# Reading substitutions in a minibinder against HypA

The target is hydrogenase maturation factor HypA.

Target sequence: MHEMSLMESVIEIVCETARQNGATRVKSVRLDVGVLSHVNPDALIFCYEAVRHGTVADSATLEINRIAGEGWCLDCGKTVALEERFGACPDCGRHRVQMTAGDELKIRDMEVI

Starting binder sequence: QTISASPLQNFIALLTLVKFMSDLEAIERLERERKEVPGNKKLQKLLGKLIKAVIKKYLKKNQ

Structure prediction before any mutation:
């Protein structure tokens, strides 16, 4: 499951960051997850429940912020919404849109004690 | 105390994500990441090496 490997990586980073800052516990973690990343947020949350056990993040809440798909339309010369990675521009219908947002998997921040 | 993730920390998360992309998707995503860290010489070098490796993998599969 992709989300298990992703969450294991995220929690490893969170725990190391907490350790480097002298923290003993993580209260919360905020993730930015693009809607076009092919990452299922419910699956991430499910994996998080297993992966956090026995770590300094064991009691931390996980917040997932969904980032909408956006791209630059070469023909319209503006940013447009993207619902698919290689989708058409909703205004002109041409497939000349360069994705600029929507495939993120980023740790925004964490709250520690 | 709120701690923001560093560009290097998020680069590590990106490495895991690109494993689950097609090679062409990975190349596009990594190239975009390079544009987002123009002043970071360390990340520019790491991203460049990774992009070259993915391109080599892609070309080998399409021979």
């Amino acid at each position: 499951m992709h989300e298990m490997s992703l969450m294991e990586s995220v929690i490893e980073i969170v725990c190391e960051t907490a350790r480097q800052n002298g923290a003993t516990r993580v209260k919360s973690v905020r993730l930015d997850v693009g809607v076009l990343s092919h990452v299922n947020p419910d699956a991430l949350i499910f994996c998080y429940e297993a992966v956090r056990h026995g770590t300094v993040a064991d009691s931390a809440t996980l917040e997932i912020n969904r980032i909408a798909g956006e791209g630059w339309c070469l023909d319209c010369g503006k940013t447009v919404a993207l619902e698919e990675r290689f989708g058409a521009c909703p205004d002109c219908g041409r497939h000349r849109v360069q994705m600029t947002a929507g495939d993120e998997l980023k740790i925004r921040d964490m709250e520690v004690i | 105390q709120t701690i923001s993730a560093s560009p290097l920390q998020n680069f590590i998360a990106l490495l895991t994500l690109v494993k689950f992309m097609s090679d062409l998707e990975a190349i596009e995503r990594l190239e975009r990441e390079r544009k987002e860290v123009p002043g970071n010489k360390k990340l520019q070098k790491l991203l460049g090496k990774l992009i070259k490796a993915v391109i080599k993998k892609y070309l080998k599969k399409n021979q």

Every structure here is computed, and every statement about binding is inferred from those models rather than measured.

## The helical contacts and the paired strand

With T16→F and R32→K in the binder, predicted binding goes down sharply. Binder T16 hydrogen-bonds to target S9, and binder R32 forms a salt bridge with target D103. The variant cannot be placed reliably on HypA, perhaps because phenylalanine is too bulky for threonine's spot.

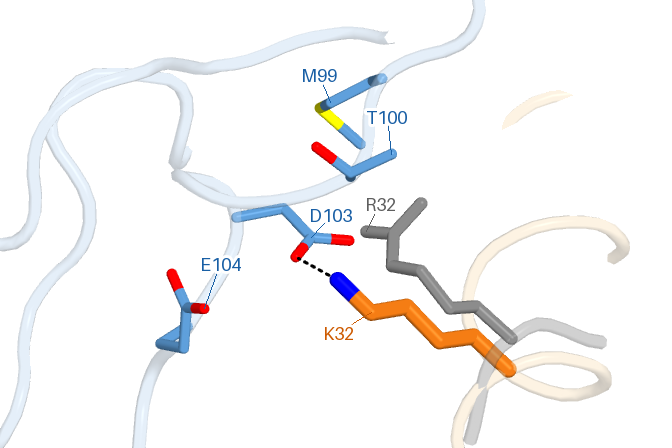
R32→K near target M99, T100 and D103, with the old side chain gray, the new one orange and target residues blue. These views use one predicted model apiece and draw its polar contacts as dashes; the discussion ignores those that don't recur across predictions.

Scoring of I3→H, N10→H, L17→I and R32→Y places their predicted binding far below that of the parent sequence, the best design so far. Binder I3 originally rests against target V112, and binder N10 hydrogen-bonds to the backbone of target I107. No dependable complex emerges to show which substitution does the damage.

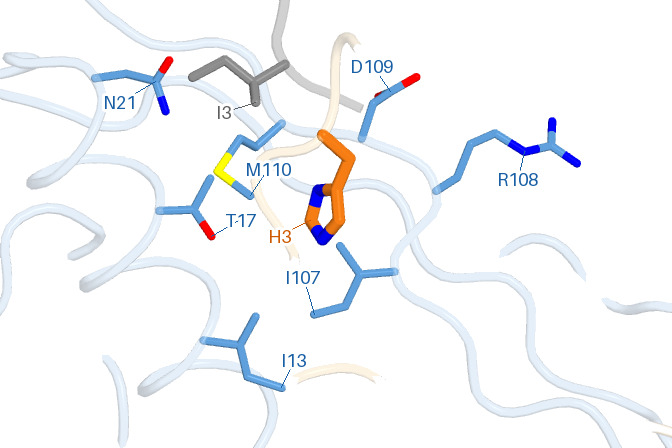
I3→H, overlaid on the earlier design's pose, near target T17, N21 and M110.

When Q1→G, T16→F and R32→T are introduced, modelled binding declines steeply, and the binder's placement is again uncertain. A ring at binder position 16 may crowd target L6 and S9, but the loss of binder R32 could also be responsible.

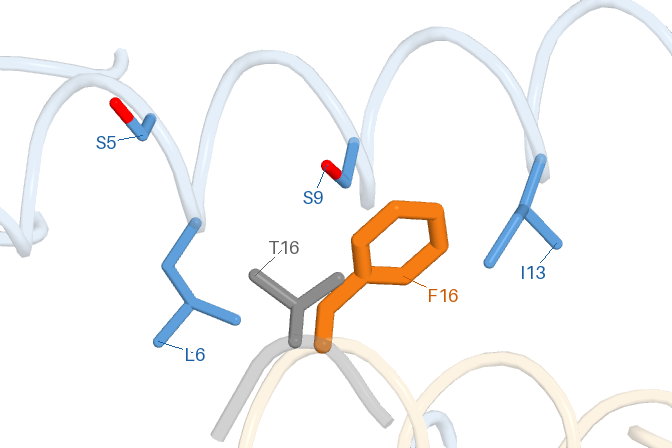
T16→F beside target S5, L6, S9 and I13.

With T2→R and L17→Q, predicted binding goes up greatly. On the binder's strand, R2 forms salt bridges with target D109 and E111, despite the like charge of target R30 nearby. In the first helix, Q17 keeps leucine's contacts with target L6 and L105 and adds a hydrogen bond to the L105 backbone. Either polar gain could matter, and both substitutions enter the parent sequence.

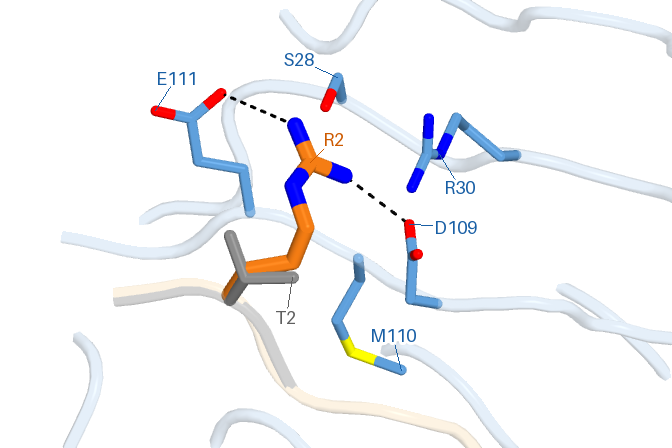
T2→R beside target R30, D109 and E111.

Scoring of S4→F, A13→V and E28→D predicts binding above that of the parent sequence, so all three are kept. Binder F4 lies against target D109, and binder V13 reaches target V10, L105 and I107, where alanine only grazed the surface. This added packing plausibly outweighs binder D28 sitting near the similarly charged target D103.

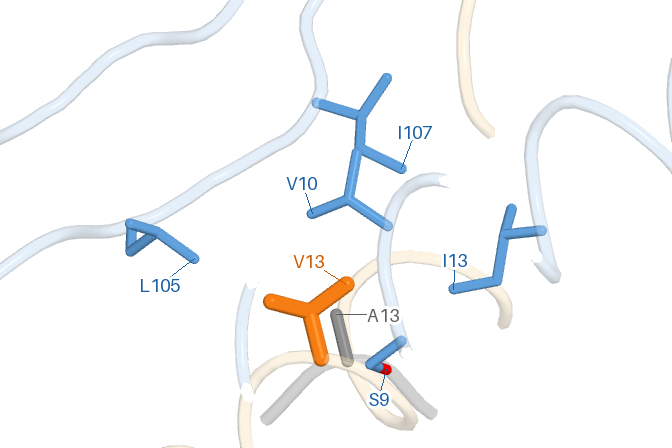
A13→V among target V10, L105 and I107.

When I12→L and V13→A are introduced, expected binding declines. Binder A13 gives up valine's hydrophobic contacts, and binder L12 only brushes target I13, against which isoleucine was seated. Looser packing along the first helix is a likely cause, and the parent sequence stands.

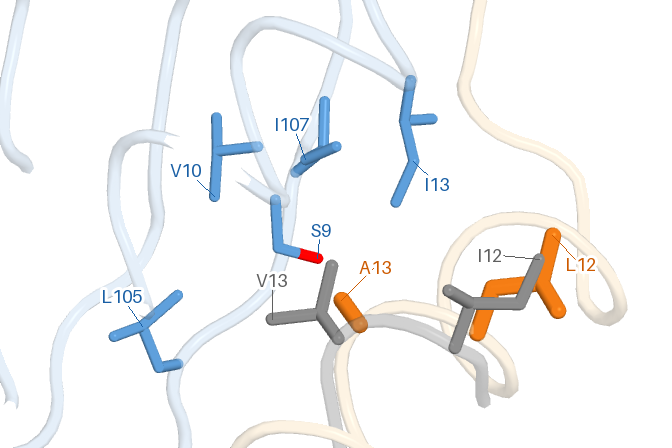
V13→A and I12→L near target V10, I13, L105 and I107.

## Along the target's strand and neighboring helix

With I3→V, N10→M, R29→L and R32→L, predicted binding goes far down, leaving no trustworthy arrangement of the two chains. Methionine cannot reproduce an asparagine side chain's hydrogen bonding at target I107, and leucines cannot replace the arginines' salt bridges with target D103. These polar losses may explain the result.

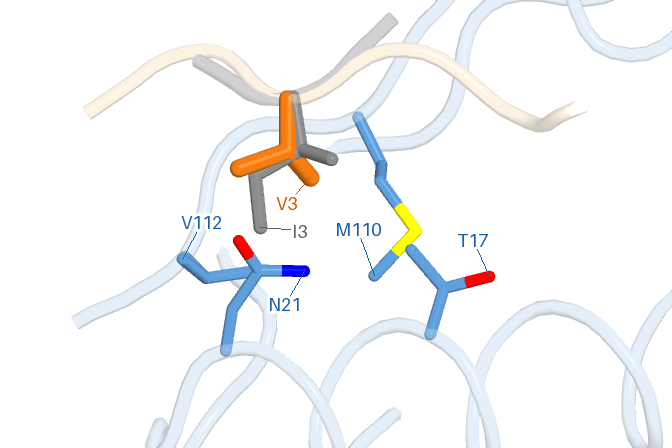
I3→V near target T17, N21, M110 and V112.

Scoring of R2→F and A5→T puts modelled binding far below that of the parent sequence. Binder F2 touches target E111 but forfeits the salt bridges to it and to target D109. Binder T5 keeps its backbone pairing and adds a hydrogen bond to target I107, which makes the lost charge the likelier cause.

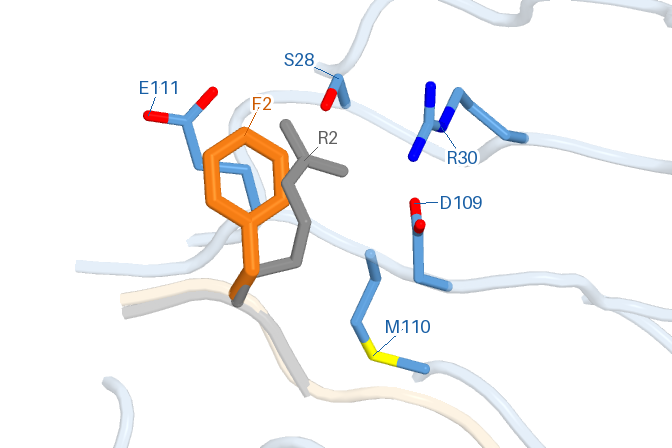
R2→F beside target R30, D109 and E111.

When A5→L, I12→L and A53→K are introduced, predicted binding holds about steady, and the parent sequence is retained. Binder L5 extends its packing to target D109 and M110, and binder L12 meets target S9, E12 and I13. Possibly offsetting this, binder Q9 loses target I13 and T17, and binder V13 loses target I107. Binder position 53 makes no lasting contact.

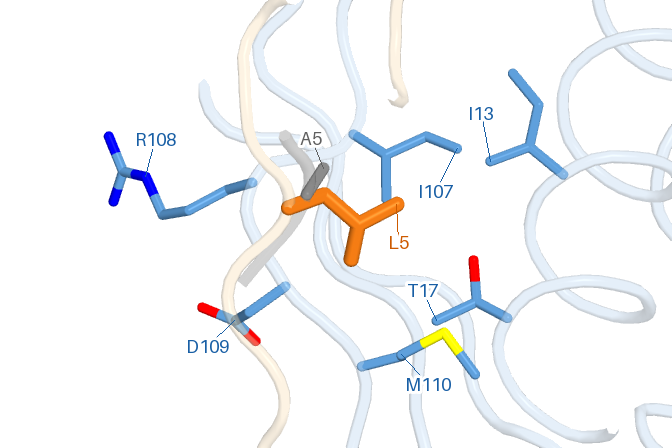
A5→L near target I107, D109 and M110.

With A5→L, I12→L, V13→A and L15→K, predicted binding goes up, and this variant becomes the parent sequence. The leucines pack as in the preceding variant, while binder D28 gains a salt bridge with target R85. Alanine at binder position 13 may be easier to accommodate once L5 is present. However, binder A13 only skims HypA and K15 has no stable contact, so the contacts do not fully explain the gain.

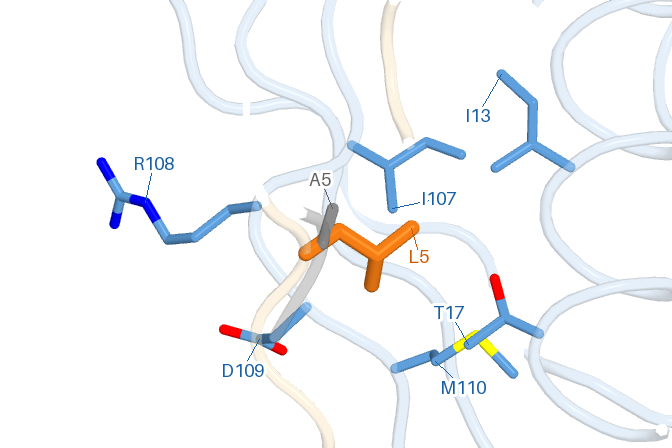
A5→L with target I13, T17 and I107 through M110.

Scoring of Q1→A, L5→W, N10→Q and R32→I places expected binding far below that of the parent sequence, with no reliable complex. Tryptophan may overfill the space by target I107 and M110, and the longer glutamine may miss the I107 backbone. Isoleucine also lacks the charge to pair with target D103.

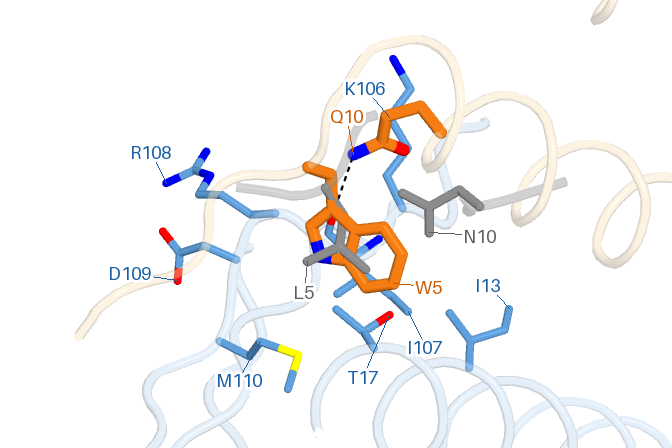
L5→W and N10→Q near target K106, I107 and M110.

## The strand's tip and the target's loops

When Q1→Y and Q17→R are introduced, computed binding declines. Binder Y1 adds a hydrogen bond to the backbone of target N21, and binder R17 adds one to that of target S37. Yet R17 also brings positive charge near target R85, and binder F20 loses target L6. These costs may outweigh the new bonds.

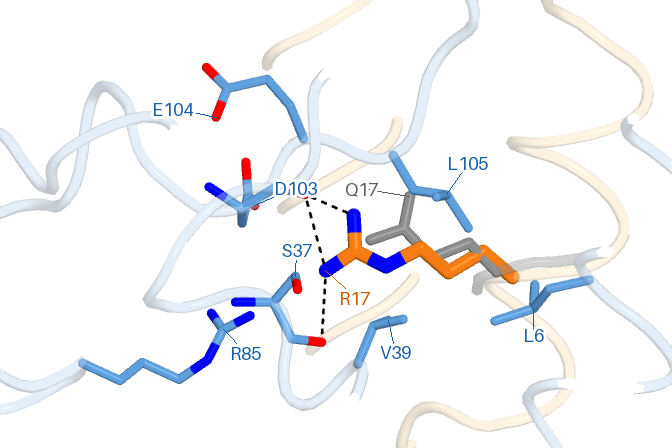
Q17→R among target L6, S37, R85, D103 and L105.

With I3→M and N10→F, predicted binding drops steeply, and the binder finds no convincing position. Methionine changes the shape offered to target T17, N21 and V112, while phenylalanine removes the amide facing the backbone of target I107. Binder R32 is intact here, suggesting that position 3, position 10 or both matter in their own right.

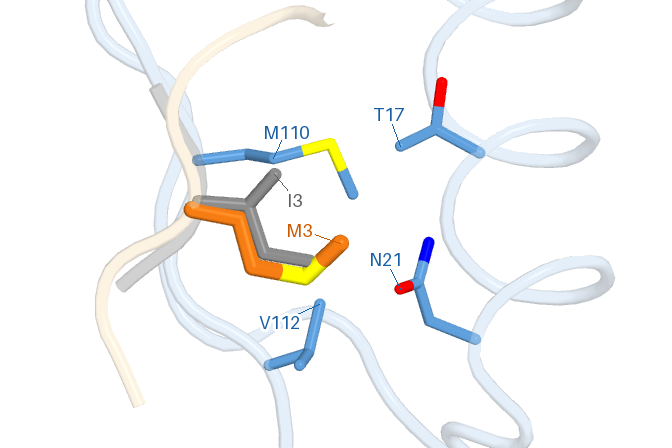
I3→M near target T17, N21, M110 and V112.

Scoring of Q17→V, F20→W and E25→K predicts binding far below that of the parent sequence. Binder V17 loses the hydrogen bond to target D103, and binder W20 trades target S5 and L6 for V39. Binder K25 abandons glutamate's contacts with target H38, R85 and F86, as might be expected of a positive charge facing arginine. Any of these losses could contribute.

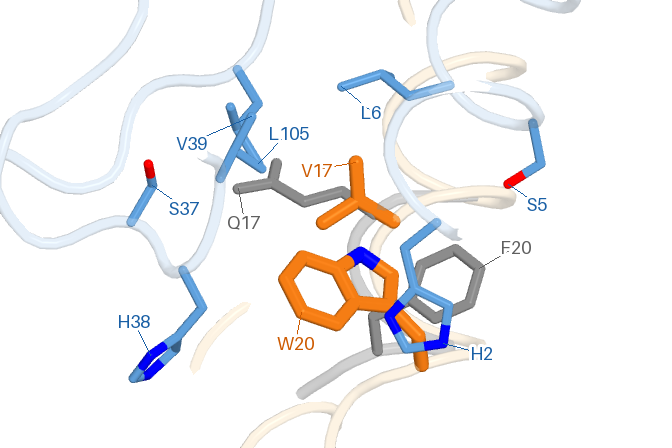
F20→W and Q17→V near target H2, S5, L6, V39 and L105.

When Q1→H, F4→W, L12→F and R32→K are introduced, modelled binding declines. Binder H1 preserves the backbone pairing and W4 gains target R108, but binder F12 loses target E12. Binder K32 keeps the salt bridge with target D103 while losing target M99 and T100, which suggests that arginine supplies more than charge.

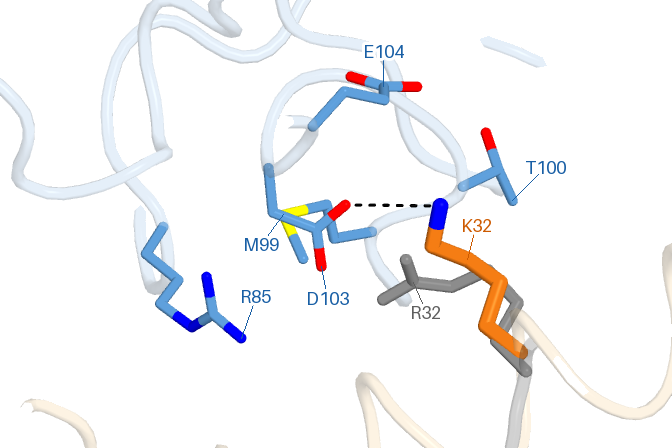
R32→K near target R85, M99, T100 and D103.

With L12→E, M21→I, E25→K and R32→H, predicted binding falls heavily, and the complex is too uncertain to read. In the parent's geometry, binder E12 would face target E12 and binder K25 would face target R85, so repulsion is plausible. Binder R32 is lost too, whereas M21 had little contact to lose.

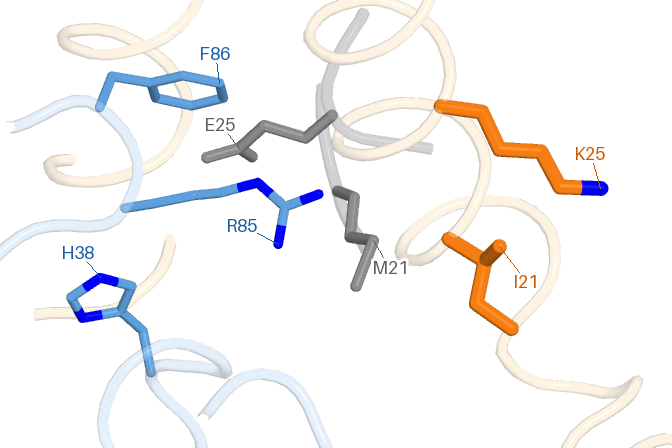
E25→K and M21→I near target H38, R85 and F86.

Scoring of L5→I, V18→A and L59→A leaves predicted binding roughly level with the parent sequence, which stays in place. Binder I5 keeps leucine's contacts and adds target T17 and R108, while binder F20 loses target L6. Binder positions 18 and 59 have no persistent contact with HypA. Position 5 appears to accept either aliphatic shape.

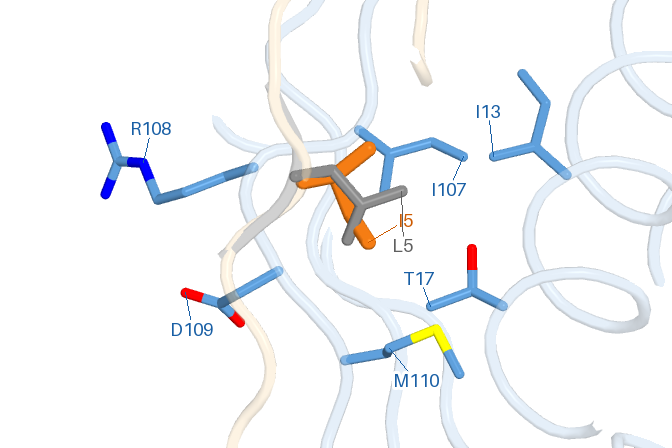
L5→I near target T17, I107, R108 and M110.

When Q1→R, D28→E and R34→M are introduced, expected binding declines. Binder R1 adds a hydrogen bond to the backbone of target N21, binder E28 still pairs with target R85, and binder position 34 stays off the interface. Binder Q17 loses its packing against target L105, but the contacts offer no clear explanation.

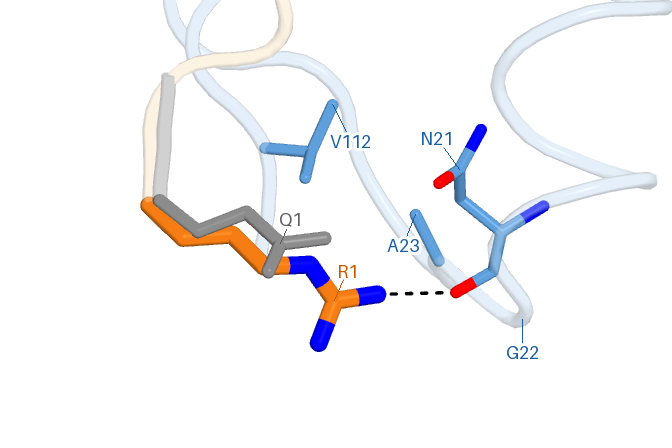
Q1→R near target N21, G22, A23 and V112.

## The interface as a whole

The best design overall carries T2→R, S4→F, A5→L, I12→L, L15→K, L17→Q and E28→D. Its interface is modelled with confidence, and it is predicted to bind far better than the start.

Final binder sequence: QRIFLSPLQNFLALKTQVKFMSDLEAIDRLERERKEVPGNKKLQKLLGKLIKAVIKKYLKKNQ

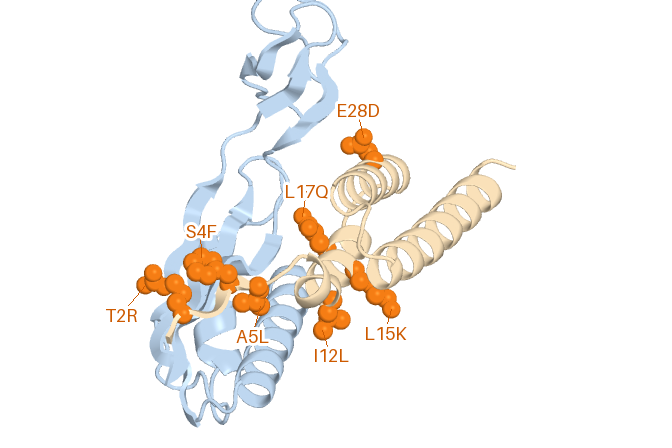
The final complex, with HypA pale blue, the binder pale orange and side chains that differ from the start as orange spheres.

The predictions favor a binder strand whose positions 1, 3 and 5 pair with the backbone of target V112, M110 and R108. Its preferred side chains are glutamine at 1, arginine at 2, isoleucine at 3, phenylalanine at 4 and leucine or isoleucine at 5. Binder R2 lies against acidic target D109, although its earlier salt bridges are absent from the final model.

In the first helix, they favor binder N10 and Q17 as amide partners for the backbone of target I107 and D103, and a small polar T16 beside target S9. Binder L12 and F20 supply hydrophobic packing against the target's helix. In the second helix, they favor complementary charges: acidic binder E25 and D28 toward target R85, and binder R29 and R32 toward target D103.

The models argue against replacing binder I3, N10 or R32, placing a ring at 2 or 16, and pointing positive charge at target R85 from 17 or 25. Because these substitutions come in groups, each preference remains an inference.